Biochemist: This site, on a tetratricopeptide repeat family protein from Gammaproteobacteria, sets greasy helical surfaces among arginines, lysines and polar loops. How does an 80-residue minibinder cover the first while satisfying the rest?

The target is: MQSNILRRKGFCIGQVLLVLALFSGQSFADISSGQVAILKGDFPRAFKEFKVDADKGIAYAQAAVGVMLHLGQGVKRNLPQAFFWYKKAADQGYDAGVANVGIMYYKGAGTEQDDVKAYAWLDLASYIRGGREHNAKARAASFLSPAQLKKAQQLAVTLRKKFEKK

The starting binder is: FQLADLDNMSSDEANAALRKELDKILKEAKAKVAATDDEEERKRLREQGKKQIGALMILFMLEAGIEDSRKIWEDFKKEL

Co-folded model of the target and the binder:
């Protein structure tokens, strides 16, 4: 919920970038220090600030650290570490973490490619996000034998049960 | 285009929206660079454009988690 502050205020992506140009150097009371640094384009500071919060277990910060390692923004690019931090966020049910774990299994990025796991994690992402990930899930499914698809669907059920119990 | 609209988009629609916004930023940055002869100002404007692209990519990946985001990022970053 707090990770979506910009969405809740009705900001479009273009408006976010205009706000960066107009309010460079200003902080917003309802966004984190890492988010302020992103808006200012100070990516090394953004990574440092998010890393502090990620070490405290804050899920959106773990996802943000993952993104920055994935892109190599503010820190040297490191796909295995990006996967690690996405997985930590995903284990807390953070939706972008879940989606990126599935994508990284699908591509073999930062982890060994695994279409069974990709399907299962993308199915969970689709469940959480109301269907957005269904195209990526369908692509992963297209590479599975009938036996592999059954295994992937069983894994997807297991993942959903874990997050529904919480 | 609003960040809240991402919740109703497919991955392909989100990718297209991201590419459109990145293209707008790139065009605007190139126009600003072309409008001055001062090389130090050109460097500043290029850096500003790269920061805008970087911020958009991070926010979009954090909120959307889109497929192929890395390739999109690298292609647009190189244009500046």
């Amino acid at each position: 919920m707090q990770s979506n502050i910009l969405r809740r205020k009705g900001f479009c992506i273009g408006q976010v970038l205009l706000v960066l140009a107009l309010f460079s150097g200003q902080s917003f009371a309802d966004i984190s220090s890492g988010q302020v640094a992103i808006l200012k384009g100070d990516f090394p500071r953004a990574f440092k600030e998010f890393k502090v919060d990620a070490d405290k277990g804050i899920a959106y910060a773990q996802a943000a650290v993952g993104v920055m390692l994935h892109l190599g923004q503010g820190v040297k690019r490191n796909l295995p570490q990006a996967f690690f931090w996405y997985k930590k966020a995903a284990d807390q049910g953070y939706d972008a973490g879940v989606a990126n774990v599935g994508i990284m299994y699908y591509k073999g990025a930062g982890t060994e490619q695994d279409d069974v796991k990709a399907y299962a994690w993308l199915d969970l992402a689709s469940y959480i996000r109301g269907g957005r990930e269904h195209n990526a899930k369908a692509r992963a499914a297209s590479f599975l034998s009938p036996a592999q698809l059954k295994k992937a669907q069983q894994l997807a059920v297991t993942l959903r049960k874990k997050f529904e119990k919480k | 285009f609003q960040l809240a609209d991402l919740d109703n988009m497919s991955s392909d629609e989100a990718n297209a929206a991201l590419r459109k916004e990145l293209d707008k930023i790139l065009k605007e940055a190139k126009a600003k660079v072309a409008a001055t002869d001062d090389e130090e100002e050109r460097k500043r404007l290029r850096e500003q454009g790269k920061k805008q692209i970087g911020a958009l990519m991070i926010l979009f990946m954090l909120e959307a988690g889109i497929e192929d985001s890395r390739k999109i990022w690298e292609d647009f970053k190189k244009e500046l």

Structural biologist: We can compare variants with the incumbent, the best design so far. All structures and verdicts here come from computed predictions, not measured affinities.

Biochemist: What does E21K do, in the binder's second helix?

Structural biologist: E21 has no stable contact with the target. The prediction is level, so the starting design stays. Lysine finds no partner either, which probably explains why reversing the charge matters so little.

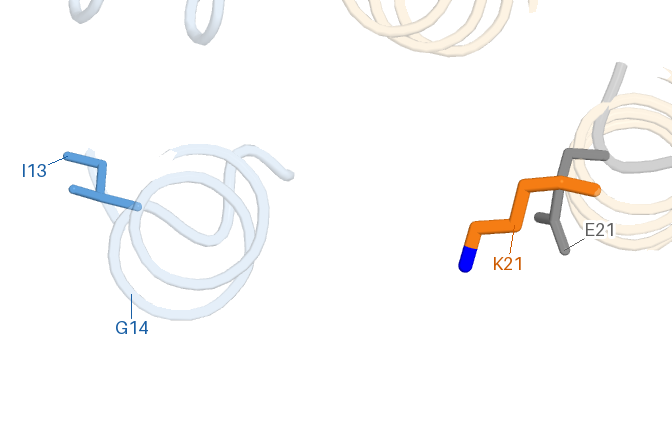
E21K near target I13 and G14, with the old side chain gray, the new one orange and target residues blue. Dashes in these pictures mark polar contacts in a single prediction; only those that persist from model to model count as bonds in the text.

Biochemist: And L56V, in helix 3?

Structural biologist: L56 also lacks a steady partner. The swap comes out ahead in the prediction and becomes the incumbent. Valine packs against target I13, so the shorter, branched side chain may fit that hydrophobic neighbor better.

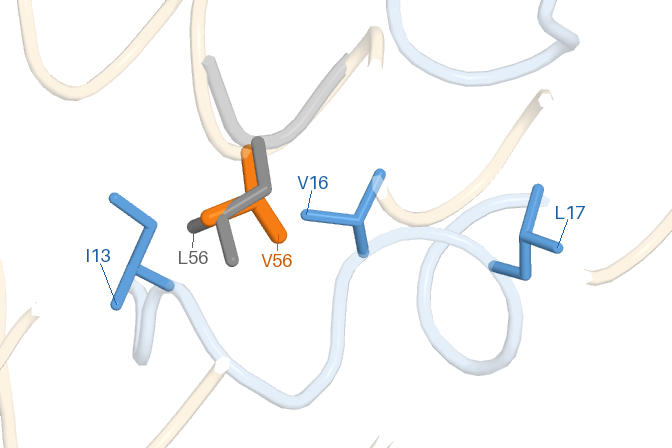
L56V beside target I13, V16 and L17.

Biochemist: What about F1W with L6M?

Structural biologist: F1, at the binder's tip, rests on target I13, while L6 in helix 1 makes a backbone hydrogen bond to target R132. The pair is predicted to weaken binding and is dropped. Both contacts vanish, apparently outweighing gains elsewhere, though neither swap can be blamed alone.

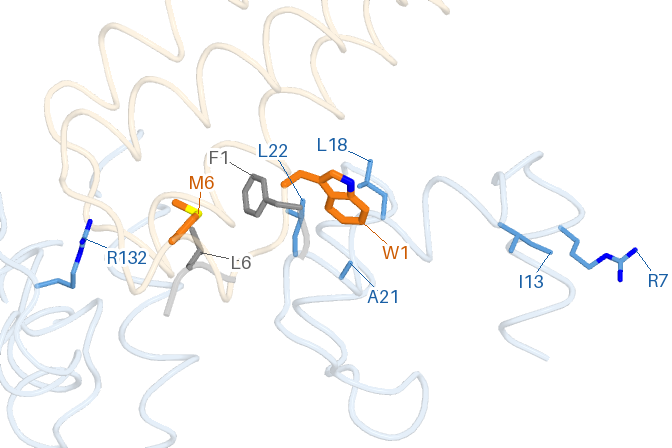
F1W and L6M, with target residues including I13 and R132.

Biochemist: Suppose E63D comes with W73S.

Structural biologist: E63 in helix 3 touches target N4 and R129 and forms a salt bridge with target R7. W73 in helix 4 lies against target L71 and Q73. This variant is inferior by the score. Aspartate pairs with target R132 instead, and serine holds nothing steadily; either the rerouted charge or the lost packing could be responsible.

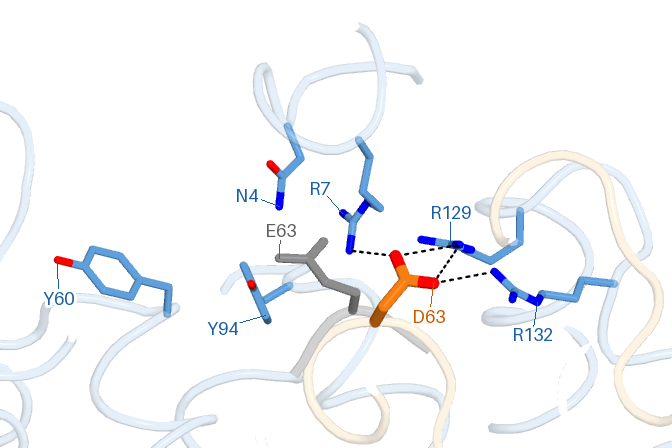
E63D among target N4, R7, R129 and R132.

Biochemist: How does G54R fare in helix 3?

Structural biologist: G54 only grazes target F43 and Q73. The round is a draw, and glycine stays. Arginine packs on both and hydrogen-bonds to that glutamine, but binder W73 loses target L71, so gains and losses may cancel.

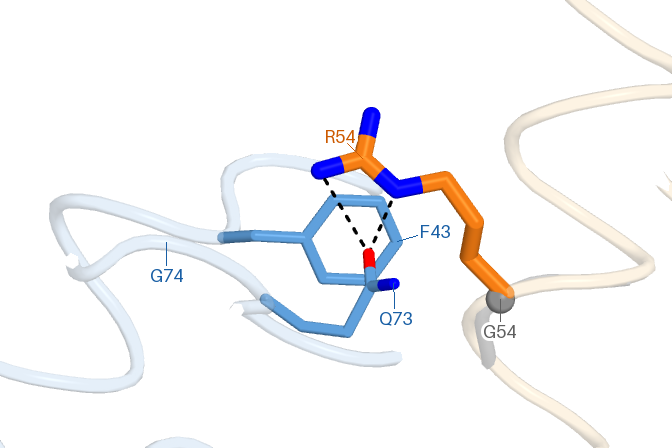
G54R beside target F43, Q73 and G74.

Biochemist: And L59V with M61T, on the same helix?

Structural biologist: L59 sits against target I38, and M61 against target V67, H70 and L71. Together the swaps are predicted to stabilize the complex, and both are carried forward. V59 just brushes target I13 and I38; T61 keeps target V67 and makes a backbone hydrogen bond to target N100. Binder S11 and G65 also gain contacts with target H134. Perhaps smaller side chains let the binder settle differently, but the credit belongs to the pair.

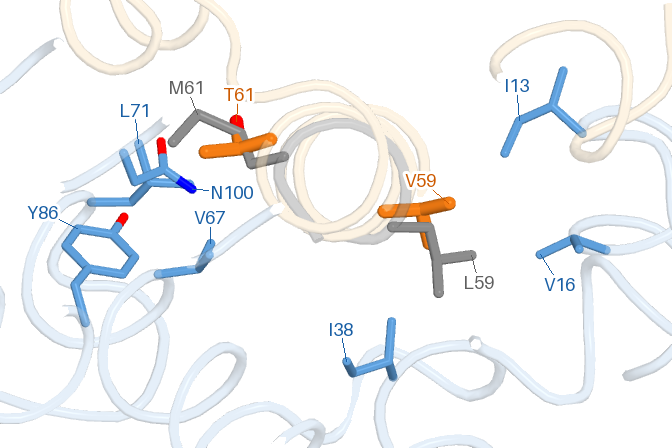
L59V and M61T, with target I38, V67, L71 and N100.

Biochemist: What happens with T61F and E63Q?

Structural biologist: T61 has those contacts with target V67 and N100, while E63 pairs with target R7 and bonds through its backbone to target R129. The variant falls far behind in the prediction. No reliable binding arrangement emerges, so crowding by the ring and loss of the charge remain guesses.

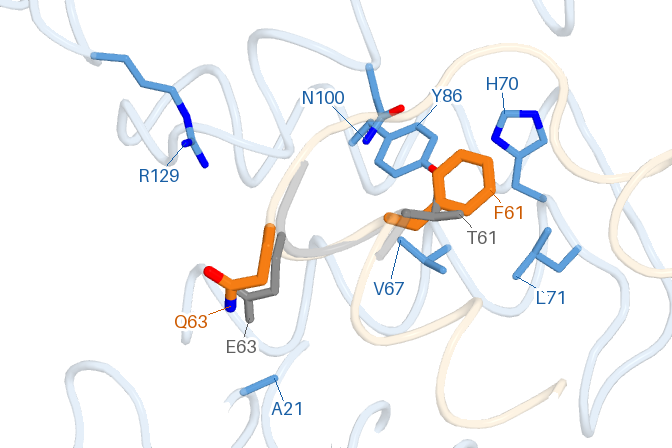
T61F and E63Q, with target V67, L71, N100 and R129.

Biochemist: Take D7W with S69F.

Structural biologist: D7 in helix 1 makes a backbone hydrogen bond to target R132, and S69 in helix 4 skims target H70 and L71. The pair is predicted to weaken binding greatly. Tryptophan meets target D95 and phenylalanine packs on target H70 and L71, but the binder shifts, losing contacts that include its E67 salt bridge to target K107. The new packing seems to cost more than it brings.

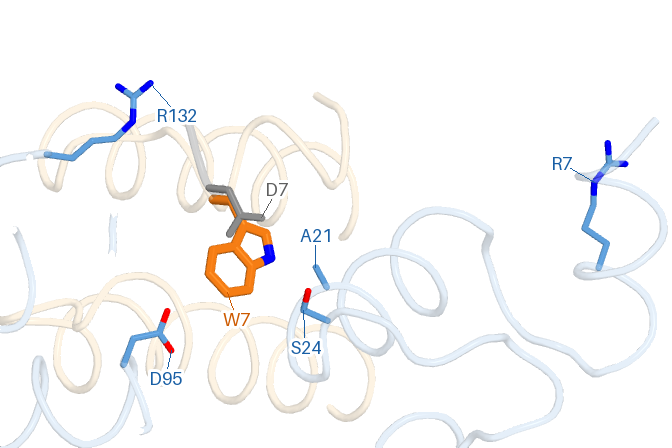
D7W, with target R7, D95 and R132.

Biochemist: What about G65P, in the loop after helix 3?

Structural biologist: The G65 backbone hydrogen-bonds to target H134. Proline is inferior by the score. It packs on that histidine, but the bond is gone and binder S11 loses target H134 and N135. Proline has no amide hydrogen and restricts the backbone, either of which could trouble this loop.

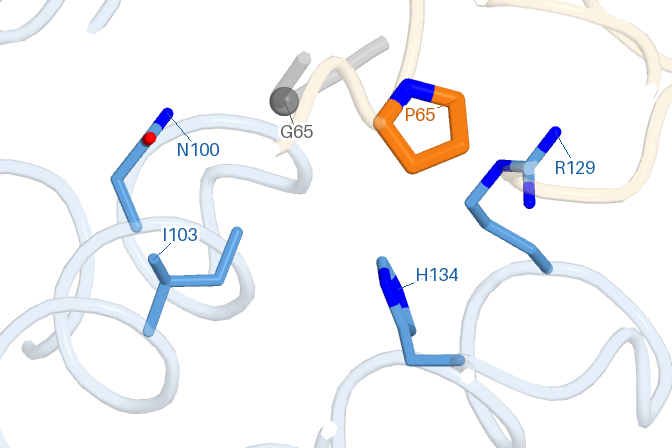
G65P near target N100, I103, R129 and H134.

Biochemist: And L3Y with D68N?

Structural biologist: L3 in helix 1 leans on target R7, and loop residue D68 forms a salt bridge with target K107. These swaps come out behind in the prediction. Tyrosine reaches target L17 and A21, while asparagine keeps only a hydrogen bond to the lysine. The missing charge may matter, as may lost bonds to target H134 and N135.

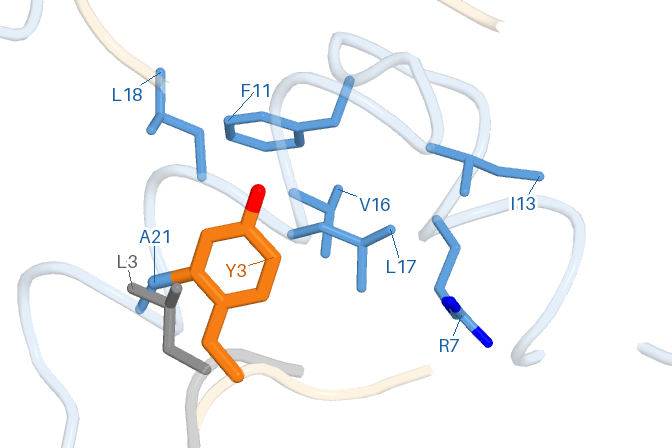
L3Y, with target residues including R7, L17 and A21.

Biochemist: How about K51Y?

Structural biologist: K51 in helix 3 packs against target G41. This swap is predicted to destabilize the complex severely. The binder has no trustworthy placement afterward; possibly a rigid ring cannot fit where flexible lysine does, or the charge matters.

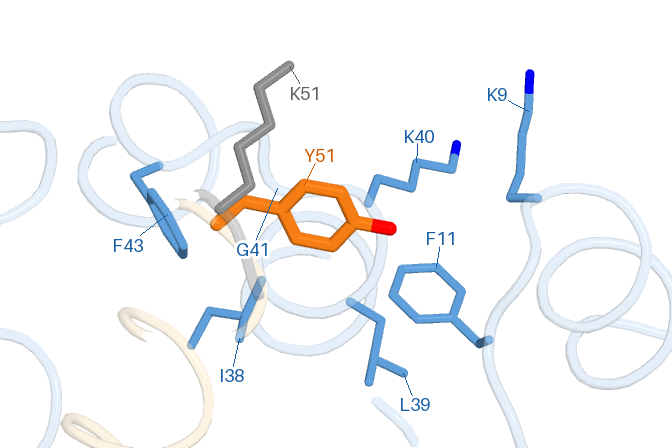
K51Y near target K40, G41 and F43.

Biochemist: What do S10T and E67K do together?

Structural biologist: Both sit in loops. S10 hardly reaches target E133, whereas E67 forms salt bridges with target K107 and R139. The variant is far inferior by the score, with no dependable pose to inspect. Repulsion between lysine and those positive partners is plausible, although S10T could contribute.

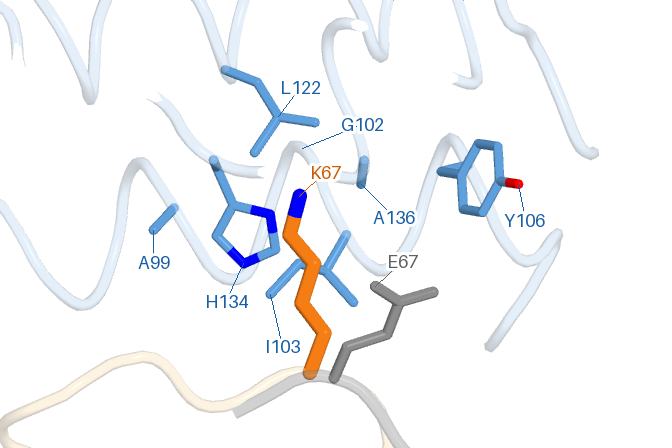
E67K laid onto the earlier design's pose, near target I103, Y106 and H134.

Biochemist: And A4W, in helix 1?

Structural biologist: A4 has no lasting target contact. The swap is predicted to weaken binding. Tryptophan gains no partner, while binder E67 loses target K107 and binder R70 loses its hydrogen bond to target L71, suggesting an indirect effect.

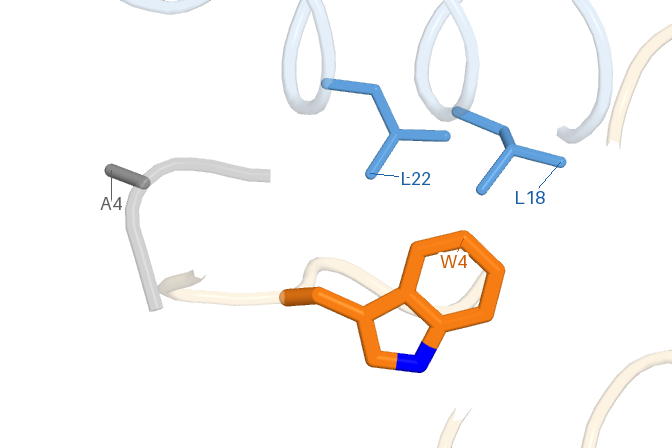
A4W near target L18 and L22, with the old binder laid onto the new pose.

Biochemist: What about L6N?

Structural biologist: In this incumbent, L6 touches nothing on the target consistently. Asparagine comes out behind in the prediction. It makes no steady contact either, but the binder moves and its R70 stops packing on target L71. Local contacts don't explain why.

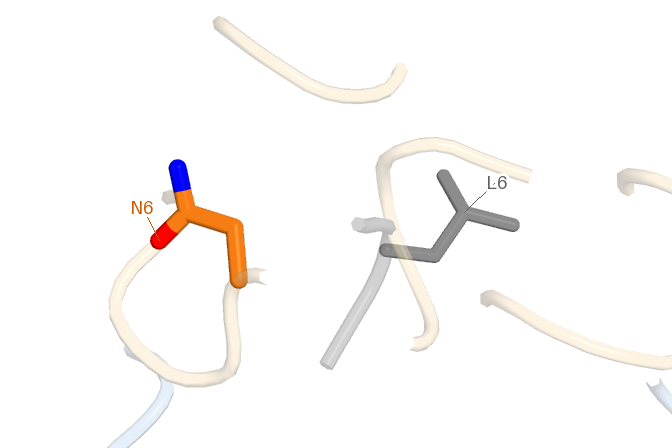
L6N, with the old binder laid onto the new pose and no target residue near enough to draw.

Biochemist: How does W73M compare?

Structural biologist: W73 covers target L71 and Q73. Methionine is predicted to strengthen binding greatly and joins the incumbent. It keeps both partners, while binder K77 gains a hydrogen bond to target Q73 and binder V59 meets target L22. A slimmer, flexible side chain may allow better seating while preserving the packing that serine lacks.

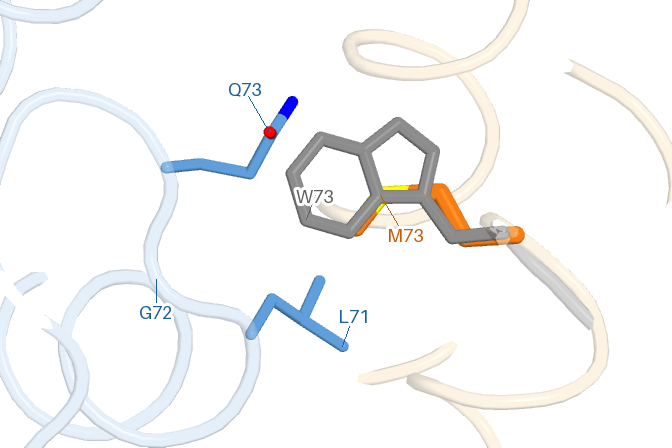
W73M beside target L71, G72 and Q73.

Biochemist: What if T61M restores the starting residue?

Structural biologist: T61 still contacts target V67 and N100. Predicted binding is essentially unchanged, so threonine remains. Methionine keeps both and adds target H70 and L71, while binder S11 loses a backbone bond to target E133, perhaps an even trade. That cautions against crediting threonine alone for the earlier gain.

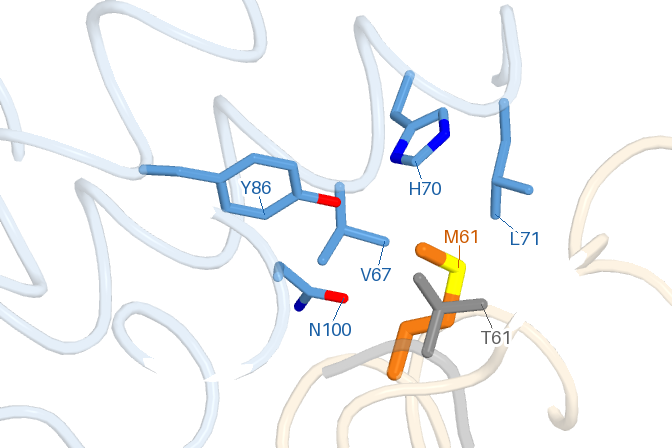
T61M among target V67, H70, L71 and N100.

Biochemist: And Q2T, near the binder's N terminus?

Structural biologist: Q2 has no regular partner. The score hardly moves, and the incumbent stands. Threonine merely brushes target A21, probably too lightly to matter.

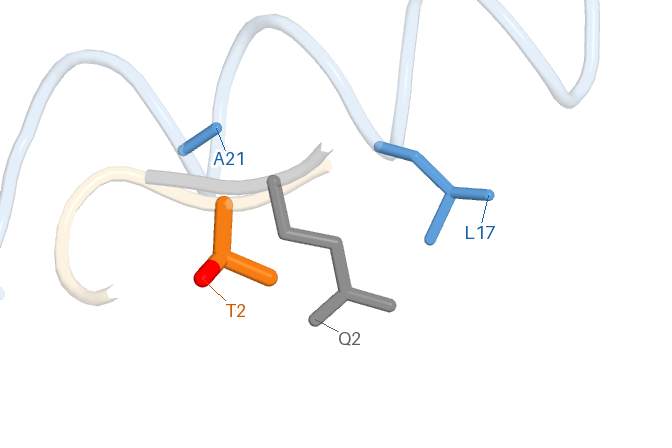
Q2T near target L17 and A21.

Biochemist: What about N8E with M9Y?

Structural biologist: Both lie where helix 1 ends, in faint contact with target R132. The round ends level, and neither swap is kept. E8 packs on that arginine and makes a backbone hydrogen bond to it, while Y9 grazes target R129 and R132. Binder D7 loses its own bond to target R132, so one contact may simply replace another.

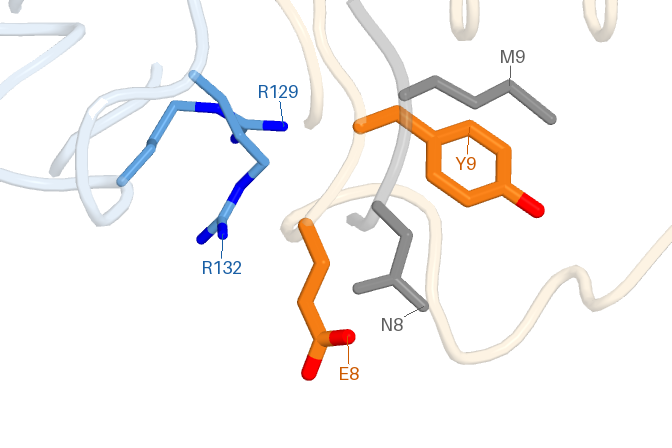
N8E and M9Y beside target R129 and R132.

Biochemist: Which design is best overall?

Structural biologist: The one carrying L56V, L59V, M61T and W73M. It comes out far ahead of the start in the prediction, with a confidently modelled interface.

Its sequence is: FQLADLDNMSSDEANAALRKELDKILKEAKAKVAATDDEEERKRLREQGKKQIGAVMIVFTLEAGIEDSRKIMEDFKKEL

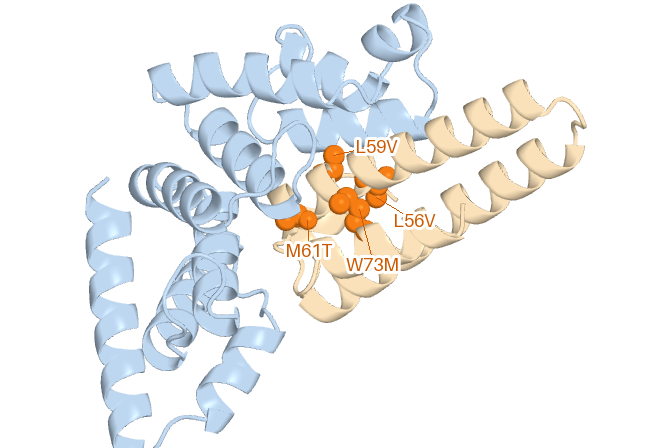
The final complex, with the target pale blue, the binder pale orange and side chains that differ from the start as orange spheres.

Biochemist: So what does this target want from a binder?

Structural biologist: The predictions favor a hydrophobic face on helix 3. Binder I58 packs on target I38, F43, V67 and M68, and binder L62 on target A63, V67 and A96, though neither position is varied here. Nearby, they favor valine at binder position 56, accept it at 59, and allow threonine or methionine at 61. At binder position 73, methionine is much preferred to tryptophan against target L71 and Q73.

Around that core, they favor keeping the binder's acidic E67 and D68 facing target K107, with E67 also reaching target R139, although that evidence comes from paired swaps. They also favor retaining binder L6, K51 and the flexible G65. They disfavor proline in that loop and aromatic bulk at binder positions 4 and 51, and extra packing brings no predicted benefit when it displaces the surrounding salt bridges and backbone hydrogen bonds.